The binder covered an exposed strand edge on a cupin domain-containing protein, together with the largely hydrophobic sheet face beside it. One binder strand paired with that edge, and two helices lay across the face. Every structure and binding effect described here was computed rather than measured.

Target sequence: MAFYRLFTGPDGQSHMEEYKPPNEMPATGLVFRKHEPGNFIDWHTAPRKQFLVTLEGEVEIGLGDGTVYRLGPGDMMLAEDLDGQGHTTRAVGEIPRVSIAIPVE

Starting binder: GDDEDLEALDVDPNAAIQIKIDMDKGKPKSNSDDLLKHLKENAIKLGRVLKKLKAEGDKFKGVRKLLIRIYKVVMKLIKKLQ

The predicted pose of the binder on its target:
Amino acid sequence: MAFYRLFTGPDGQSHMEEYKPPNEMPATGLVFRKHEPGNFIDWHTAPRKQFLVTLEGEVEIGLGDGTVYRLGPGDMMLAEDLDGQGHTTRAVGEIPRVSIAIPVE
Amino acid sequence: GDDEDLEALDVDPNAAIQIKIDMDKGKPKSNSDDLLKHLKENAIKLGRVLKKLKAEGDKFKGVRKLLIRIYKVVMKLIKKLQ
């Protein structure tokens, strides 16, 4: 399993990097989400800094340069691309993607 | 109330956590039976991820601590709704 950071670079594009998980993460909420296979969210930014965990199924995160990251159960992402072009999100595979979003800060 | 947001559990006075459920095929019904079903299903899946994180040792200890806390909040809510 991996921990990623999704952020807006100086080019206005979202970038993905492997990131050292912080030792503490304040949390103000929890959203469980379920998306059926094929569900697609076109270009969007993170609505707030949030920690995302895929619990079941798989998701593809698409970036402006055409790069795609596939996240499965236990893969984690700190999303903070709050501006710029943002990213795409597509539920893939044969079962629903189940995830949690945890607003941080 | 019928459409009331989930309330924080008193596990840690500085860590009030709201719990919501979003679905791509509409919102779950706001009645307690439908909410309870989704919470139970999600708690099982979260428990599986927690087992994976435990096997990684200290690499994800901060994340694991947060998710254990979230799991406890979810389990307390499940118990309250039963």
């Amino acid at each position: 399993m991996a921990f990623y950071r999704l952020f807006t670079g100086p080019d206005g594009q979202s970038h993905m990097e492997e990131y050292k998980p912080p030792n503490e993460m304040p949390a103000t909420g929890l959203v469980f989400r379920k998306h059926e296979p094929g569900n697609f969210i076109d270009w969007h930014t993170a609505p707030r800094k949030q920690f995302l965990v895929t619990l079941e199924g798989e998701v593809e995160i698409g970036l402006g340069d055409g790069t795609v990251y596939r996240l499965g159960p236990g893969d984690m992402m700190l999303a903070e691309d709050l501006d710029g072009q943002g990213h795409t999100t597509r539920a893939v595979g044969e079962i629903p993607r189940v995830s949690i979003a945890i607003p941080v800060e | 109330g019928d459409d009331e947001d989930l309330e924080a559990l008193d596990v840690d006075p500085n860590a009030a956590i709201q719990i919501k459920i979003d679905m791509d095929k509409g919102k779950p019904k706001s009645n307690s039976d439908d909410l309870l079903k989704h919470l139970k299903e999600n708690a099982i899946k979260l428990g599986r991820v927690l087992k994976k994180l435990k096997a990684e040792g200290d690499k994800f200890k901060g994340v694991r601590k947060l998710l254990i806390r979230i799991y406890k909040v979810v389990m307390k809510l499940i118990k309250k709704l039963q």

Each variant carried two swaps in the binder and was compared with the best design so far.

The first variant was I19W/K52I. Binder Ile19 had rested on target Leu30, and binder Lys52 on target Met1. Should the binder carry this pair, its affinity was predicted to fall sharply. No reliable binding arrangement emerged. Tryptophan may have been too bulky beside Leu30, though the other swap could have contributed.

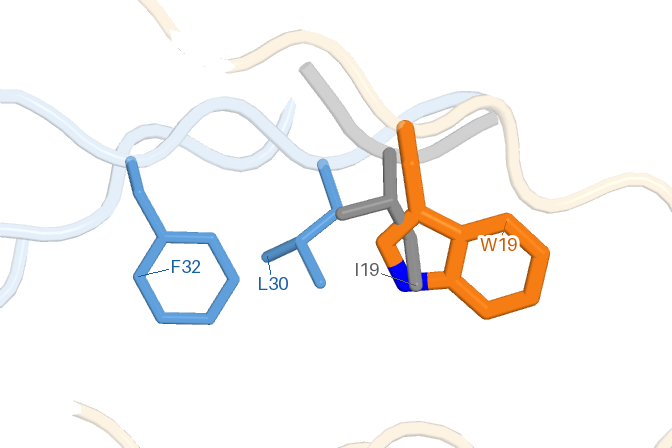
I19W is shown near target Leu30 and Phe32, with the old side chain gray, the new one orange and target residues blue. Dashes in these pictures mark polar contacts in a single prediction; only those that persist from model to model count as bonds in the text.

I17V/V49G shortened Ile17, which touched target Gly29, and stripped Val49, which touched target Leu55 and Gly74. The computed verdict was a large loss. The complex could not be modelled with confidence. Glycine removes nonpolar contact and tends to loosen a helix, making V49G a plausible culprit.

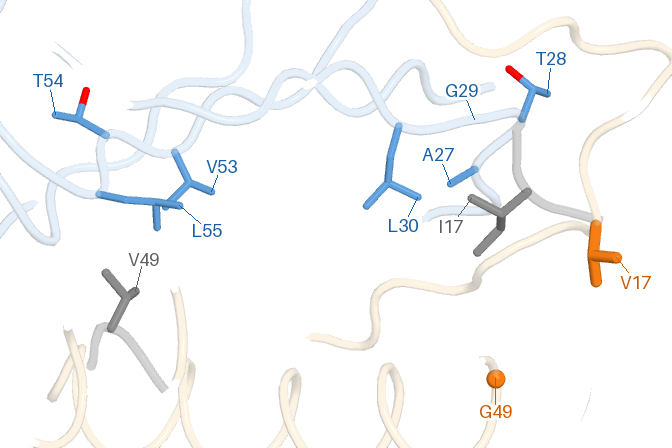
I17V and V49G are shown with target Ala27 to Leu30 and Val53 to Leu55.

D10P/R69Y changed a loop residue and a second-helix residue, neither in steady contact with the target. In the modelled complex, this variant enhanced affinity. The new residues made no lasting contact either, but binder Asp3 gained salt bridges to target Arg33 and Arg48, and binder Asp24 a hydrogen bond to target Asn39. Proline may have stiffened the loop and helped place Asp3. Both swaps were carried forward.

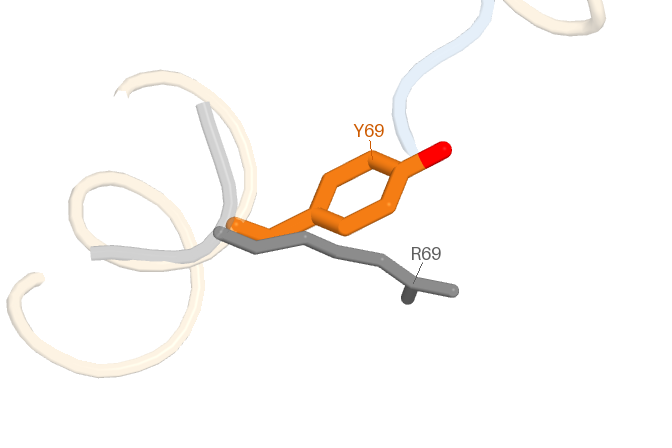
R69Y is shown, with no target residue near enough to draw.

K54E/K80R replaced two helical lysines that lacked steady target contacts. The predicted binding call was a loss. The replacements also stayed clear of the target, while binder Val63 lost target Met25 and binder Leu67 lost target Phe51. The contacts did not explain how the effect spread.

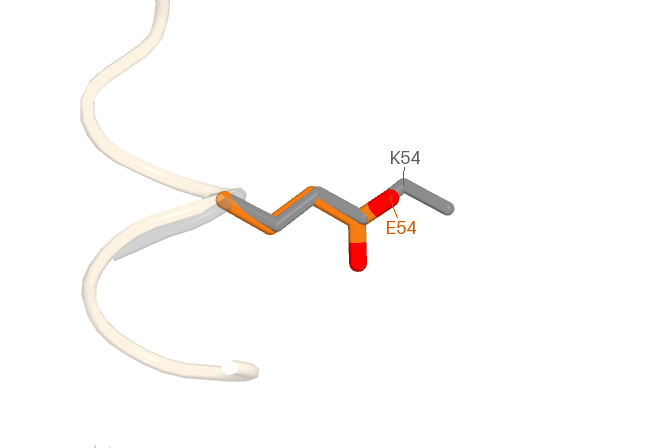
K54E is shown, with no target residue within drawing range.

I17V/D22N altered Ile17, beside target Gly29, and Asp22, which had backbone hydrogen bonds to target Phe32 and Lys34 and a salt bridge to target Arg33. The predicted outcome was a loss of binding. Neither new residue held a contact, and neighbouring backbone bonds disappeared too. Removing the charge opposite Arg33 may have loosened the strand pairing.

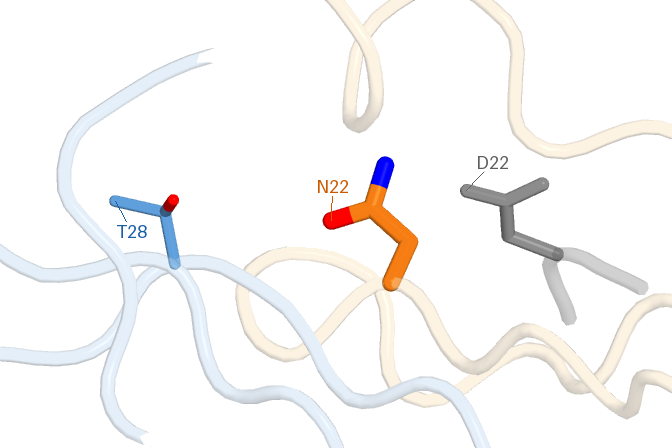
D22N is shown near target Thr28, with the old binder laid onto the new pose.

I17Y/M23L changed both ends of the binder's strand, where Ile17 met target Gly29 and Met23 met target Lys34. With these in place, the binder was predicted to outbind the best design so far. The ends traded places: Tyr17 made a backbone bond to target Lys34, while Leu23 nestled against target Ala27 to Leu30 and bonded to the Thr28 backbone. The strand had evidently reversed, from parallel to antiparallel pairing. Binder Asp3 lost its salt bridges, but binder Leu9 reached target Val31 and Pro103. The added nonpolar contact probably favored this arrangement, and both swaps were kept.

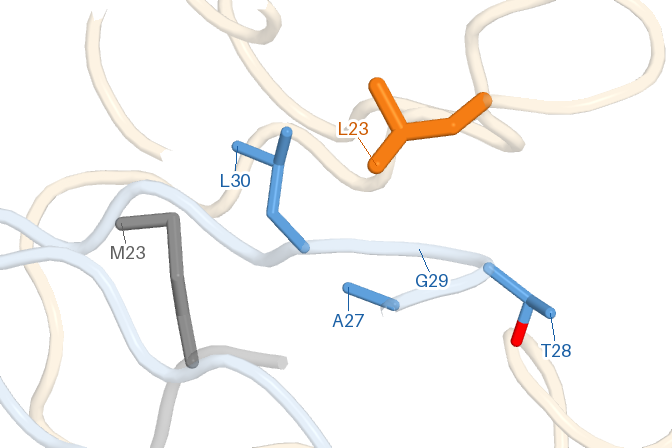
M23L is shown against target Ala27 to Leu30, with the old binder laid onto the new pose.

Y17F/I70S edited Tyr17, paired with target Lys34, and Ile70, which lay against target Leu30 and Ile102. A binder carrying both was expected to lose affinity. Ser70 only grazed Leu30, and Phe17 moved to target Ala27 to Gly29, much as in the starting arrangement. A small polar residue probably suited the hydrophobic face poorly, although the lost tyrosine hydroxyl may also have mattered.

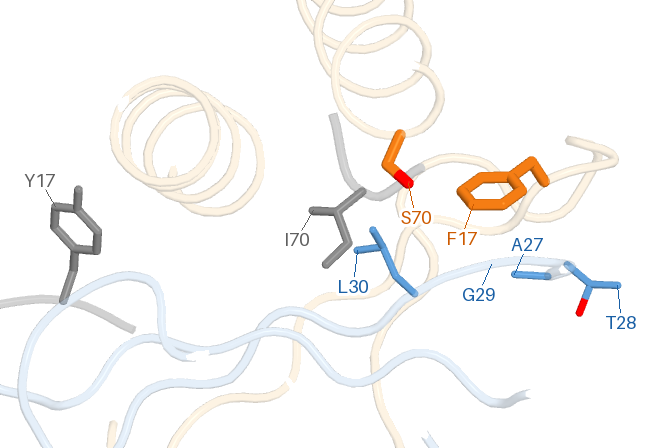
Y17F and I70S are shown with target Ala27 to Leu30, the old binder overlaid on the new pose.

L39H/K59L replaced two residues at the margins, Leu39 brushing target Phe32 and Lys59 brushing target Pro21. The modelled verdict was a loss. Leu59 settled on Pro21, but His39 had no steady contact, and binder Ile19 lost Phe32. The more polar histidine may have disturbed the packing around that ring.

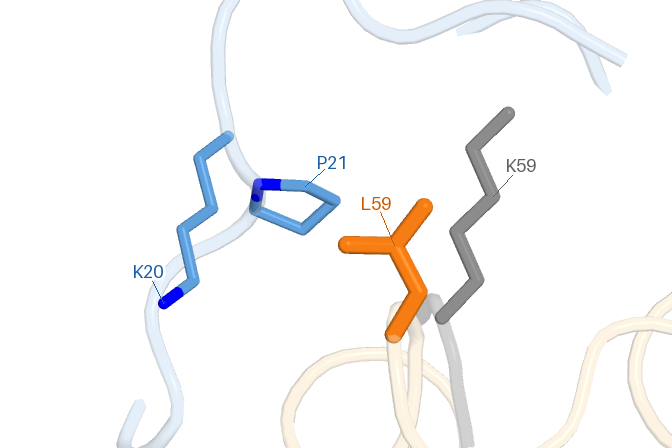
K59L is shown beside target Lys20 and Pro21.

A16V/F60N changed Ala16, backbone-bonded to target Lys34, and Phe60, which covered target Met1, Pro21 and Met76. For the complex, this was predicted to be a strongly affinity-reducing change. No dependable pose was found. Asparagine would be a poor substitute for an aromatic ring on that greasy patch, though valine's part was not separated.

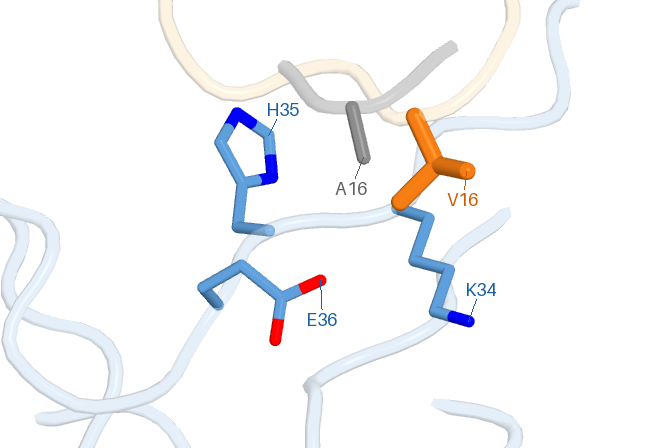
A16V is shown near target Lys34, His35 and Glu36, with the variant laid onto the earlier design's pose.

A16Y/L39M revisited Ala16, at target Lys34, and Leu39, at the fringe of target Phe32. The computed binding call was no real change. Tyr16 kept the backbone bond and also reached target Glu36, while Met39 made no steady contact. Position 16 apparently had room for a large side chain, which pointed toward F60N in the preceding loss.

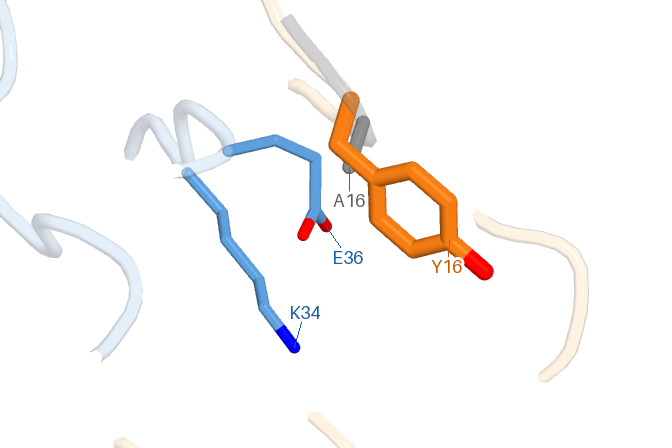
A16Y is shown with target Lys34 and Glu36.

L66S/I70E put polar residues where Leu66 had touched target Ala27 and Ile102, and Ile70 target Leu30 and Ile102. The expected outcome was weaker binding. Ser66 hydrogen-bonded to the backbone of target Met25, but both positions lost Ile102 and the strand returned toward its starting arrangement. One new hydrogen bond seemed not to repay the lost hydrophobic cover.

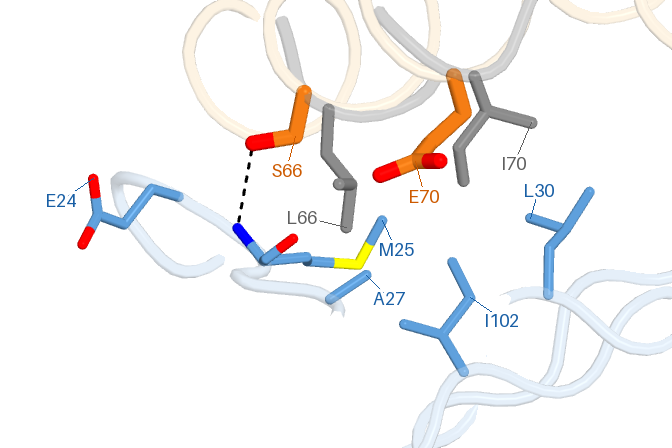
L66S and I70E are shown among target Glu24, Met25, Ala27, Leu30 and Ile102.

L9Q/L23S replaced Leu9, on target Val31 and Pro103, and Leu23, on target Ala27 to Leu30. With this pair, the binder was predicted to fall far behind the best design so far. Gln9 lost contact, and Ser23 ended up just skimming target Lys34 in a shifted pose. The two leucines had probably helped hold the antiparallel pairing.

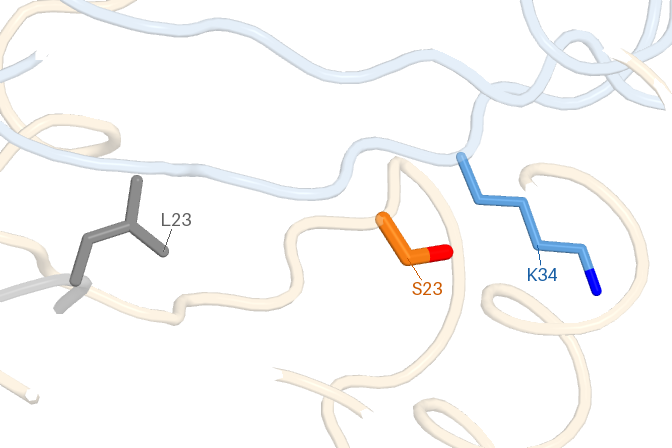
L23S is shown near target Lys34, with the old binder laid onto the new pose.

A8I/L23Y enlarged Ala8, which lightly touched target Arg48, and Leu23, seated on target Ala27 to Leu30. Should the binder carry these swaps, its modelled affinity would drop steeply. Ile8 found no steady partner, and Tyr23 moved to target Arg33 and Lys34 as the pose changed. The site that took leucine may have been too tight for a ring.

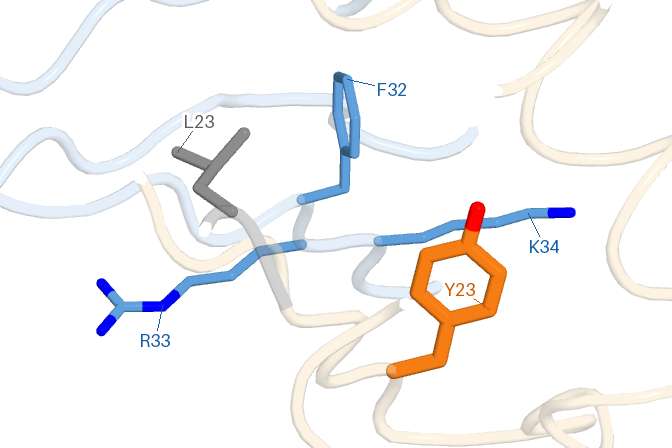
L23Y is shown with target Phe32, Arg33 and Lys34, the old binder overlaid on the new pose.

I21G/F60G removed two side chains. Ile21 had touched target Leu30 and Phe32 and bonded to the Leu30 backbone, while Phe60 had covered target Met1, Pro21 and Met76. The predicted verdict was a large loss. The binder shifted, leaving Gly21 without contacts and Gly60 only faintly touching target Phe3. Two hydrophobic anchors had gone, and glycine probably weakened the strand as well.

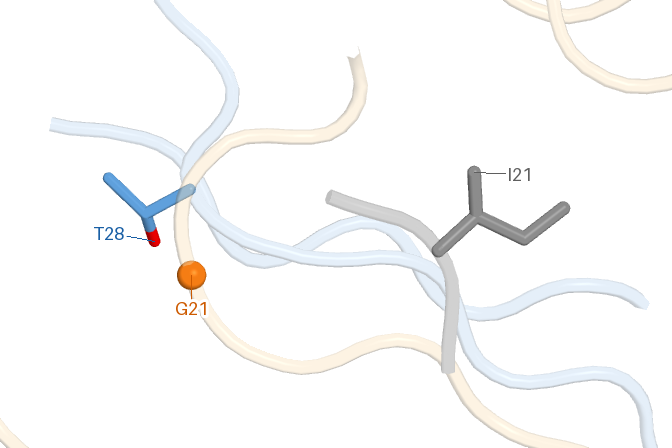
I21G is shown near target Thr28, with the old binder laid onto the new pose.

K20E/K52L changed Lys20, against target Val31, and Lys52, against target Met1. In the computed complex, the variant was affinity-neutral. Glu20 and Leu52 kept the same partners, suggesting that these contacts relied on the carbon portion of each side chain more than on positive charge.

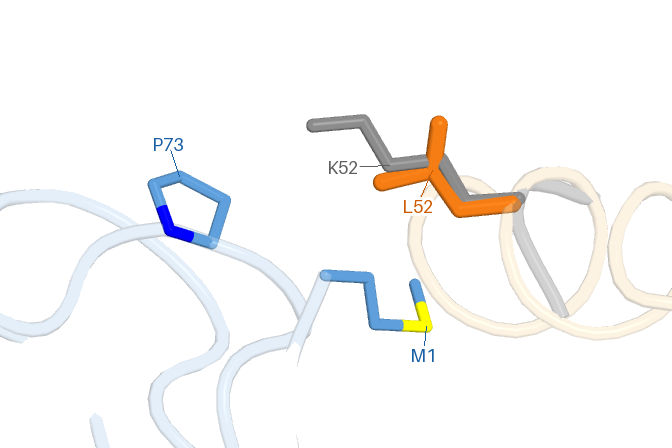
K52L is shown with target Met1 and Pro73.

Y17I/Q18E altered Tyr17, backbone-bonded to target Lys34, and Gln18, which touched target Val31 and hydrogen-bonded to target Arg33. The predicted call was essentially no change in binding. Ile17 kept the backbone bond, so this pairing did not require tyrosine. Glu18 formed a salt bridge with Arg33, which either added little or was offset by the other swap.

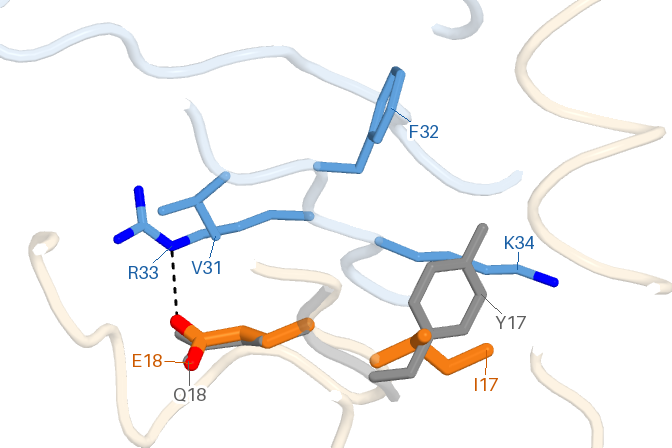
Q18E and Y17I are shown along target Val31 to Lys34.

Q18E/Y69R again replaced Gln18, at target Val31 and Arg33, and restored the original arginine in place of Tyr69, which had no steady contact. The modelled outcome was a gain in binding. Glu18 again bridged to Arg33, and Arg69 now hydrogen-bonded to the backbone of target Ala27. Arginine's reach may have helped, but this variant also retained Tyr17, so the credit could not be assigned. Both swaps were carried forward.

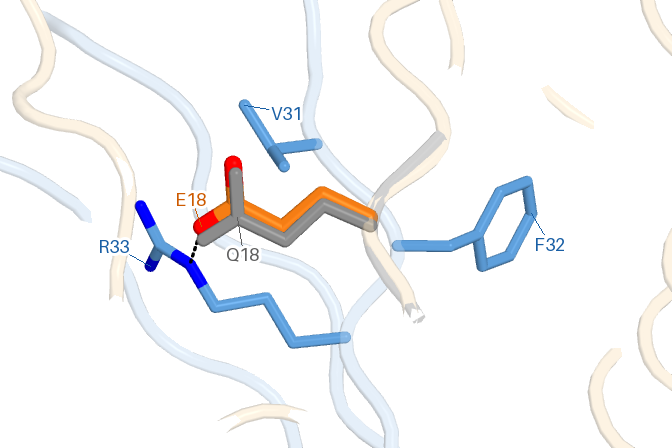
Q18E is shown with target Val31, Phe32 and Arg33.

A15E/L23K placed charges where Ala15 had touched target His35 and Leu23 target Ala27 to Leu30. With them in place, the binder was expected to underperform the best design so far by a wide margin. The pose moved, Glu15 only brushed target Arg33, and Lys23 had no steady contact. A charge probably fitted poorly into leucine's mostly nonpolar seat.

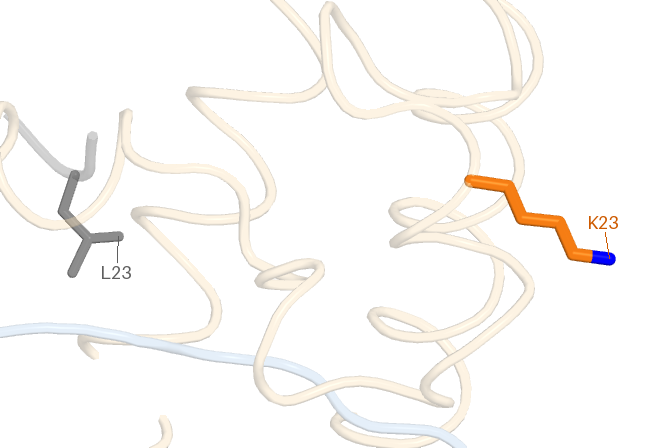
L23K is shown with the old binder laid onto the new pose and no target residue close enough to draw.

The best design overall was the Q18E/Y69R variant, which differed from the start by D10P/I17Y/Q18E/M23L. It was predicted to bind far better than the starting binder, with a confidently modelled interface.

Final binder: GDDEDLEALPVDPNAAYEIKIDLDKGKPKSNSDDLLKHLKENAIKLGRVLKKLKAEGDKFKGVRKLLIRIYKVVMKLIKKLQ

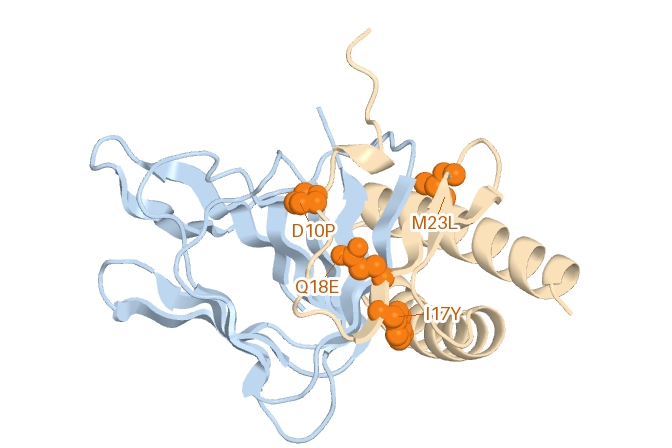
The final complex is shown with the target pale blue, the binder pale orange and the side chains that differ from the start as orange spheres.

The predictions favored a binder strand running antiparallel to target Thr28 through Lys34, with backbone bonds from binder positions 16, 17, 19, 21 and 23. Aliphatic side chains suited this edge: binder Ile19 and Ile21 over target Phe32 and Leu30, Leu23 against target Ala27 to Leu30, and Leu9 on target Val31 and Pro103. On the sheet face, they favored hydrophobic cover from binder Val49 at target Leu55, Phe60 at target Met1 and Pro21, and Leu66 and Ile70 at target Ile102.

Charges fitted around this core, with binder Glu18 facing target Arg33, Lys45 and Arg48 facing target Glu56, and Arg69 reaching the target backbone at Ala27. Binder positions 16, 17, 20 and 52 accepted some substitutions. Because swaps came in pairs, individual blame remained an inference, but the predictions argued against glycine or polar residues at the hydrophobic anchors, and against serine, tyrosine or lysine in place of binder Leu23.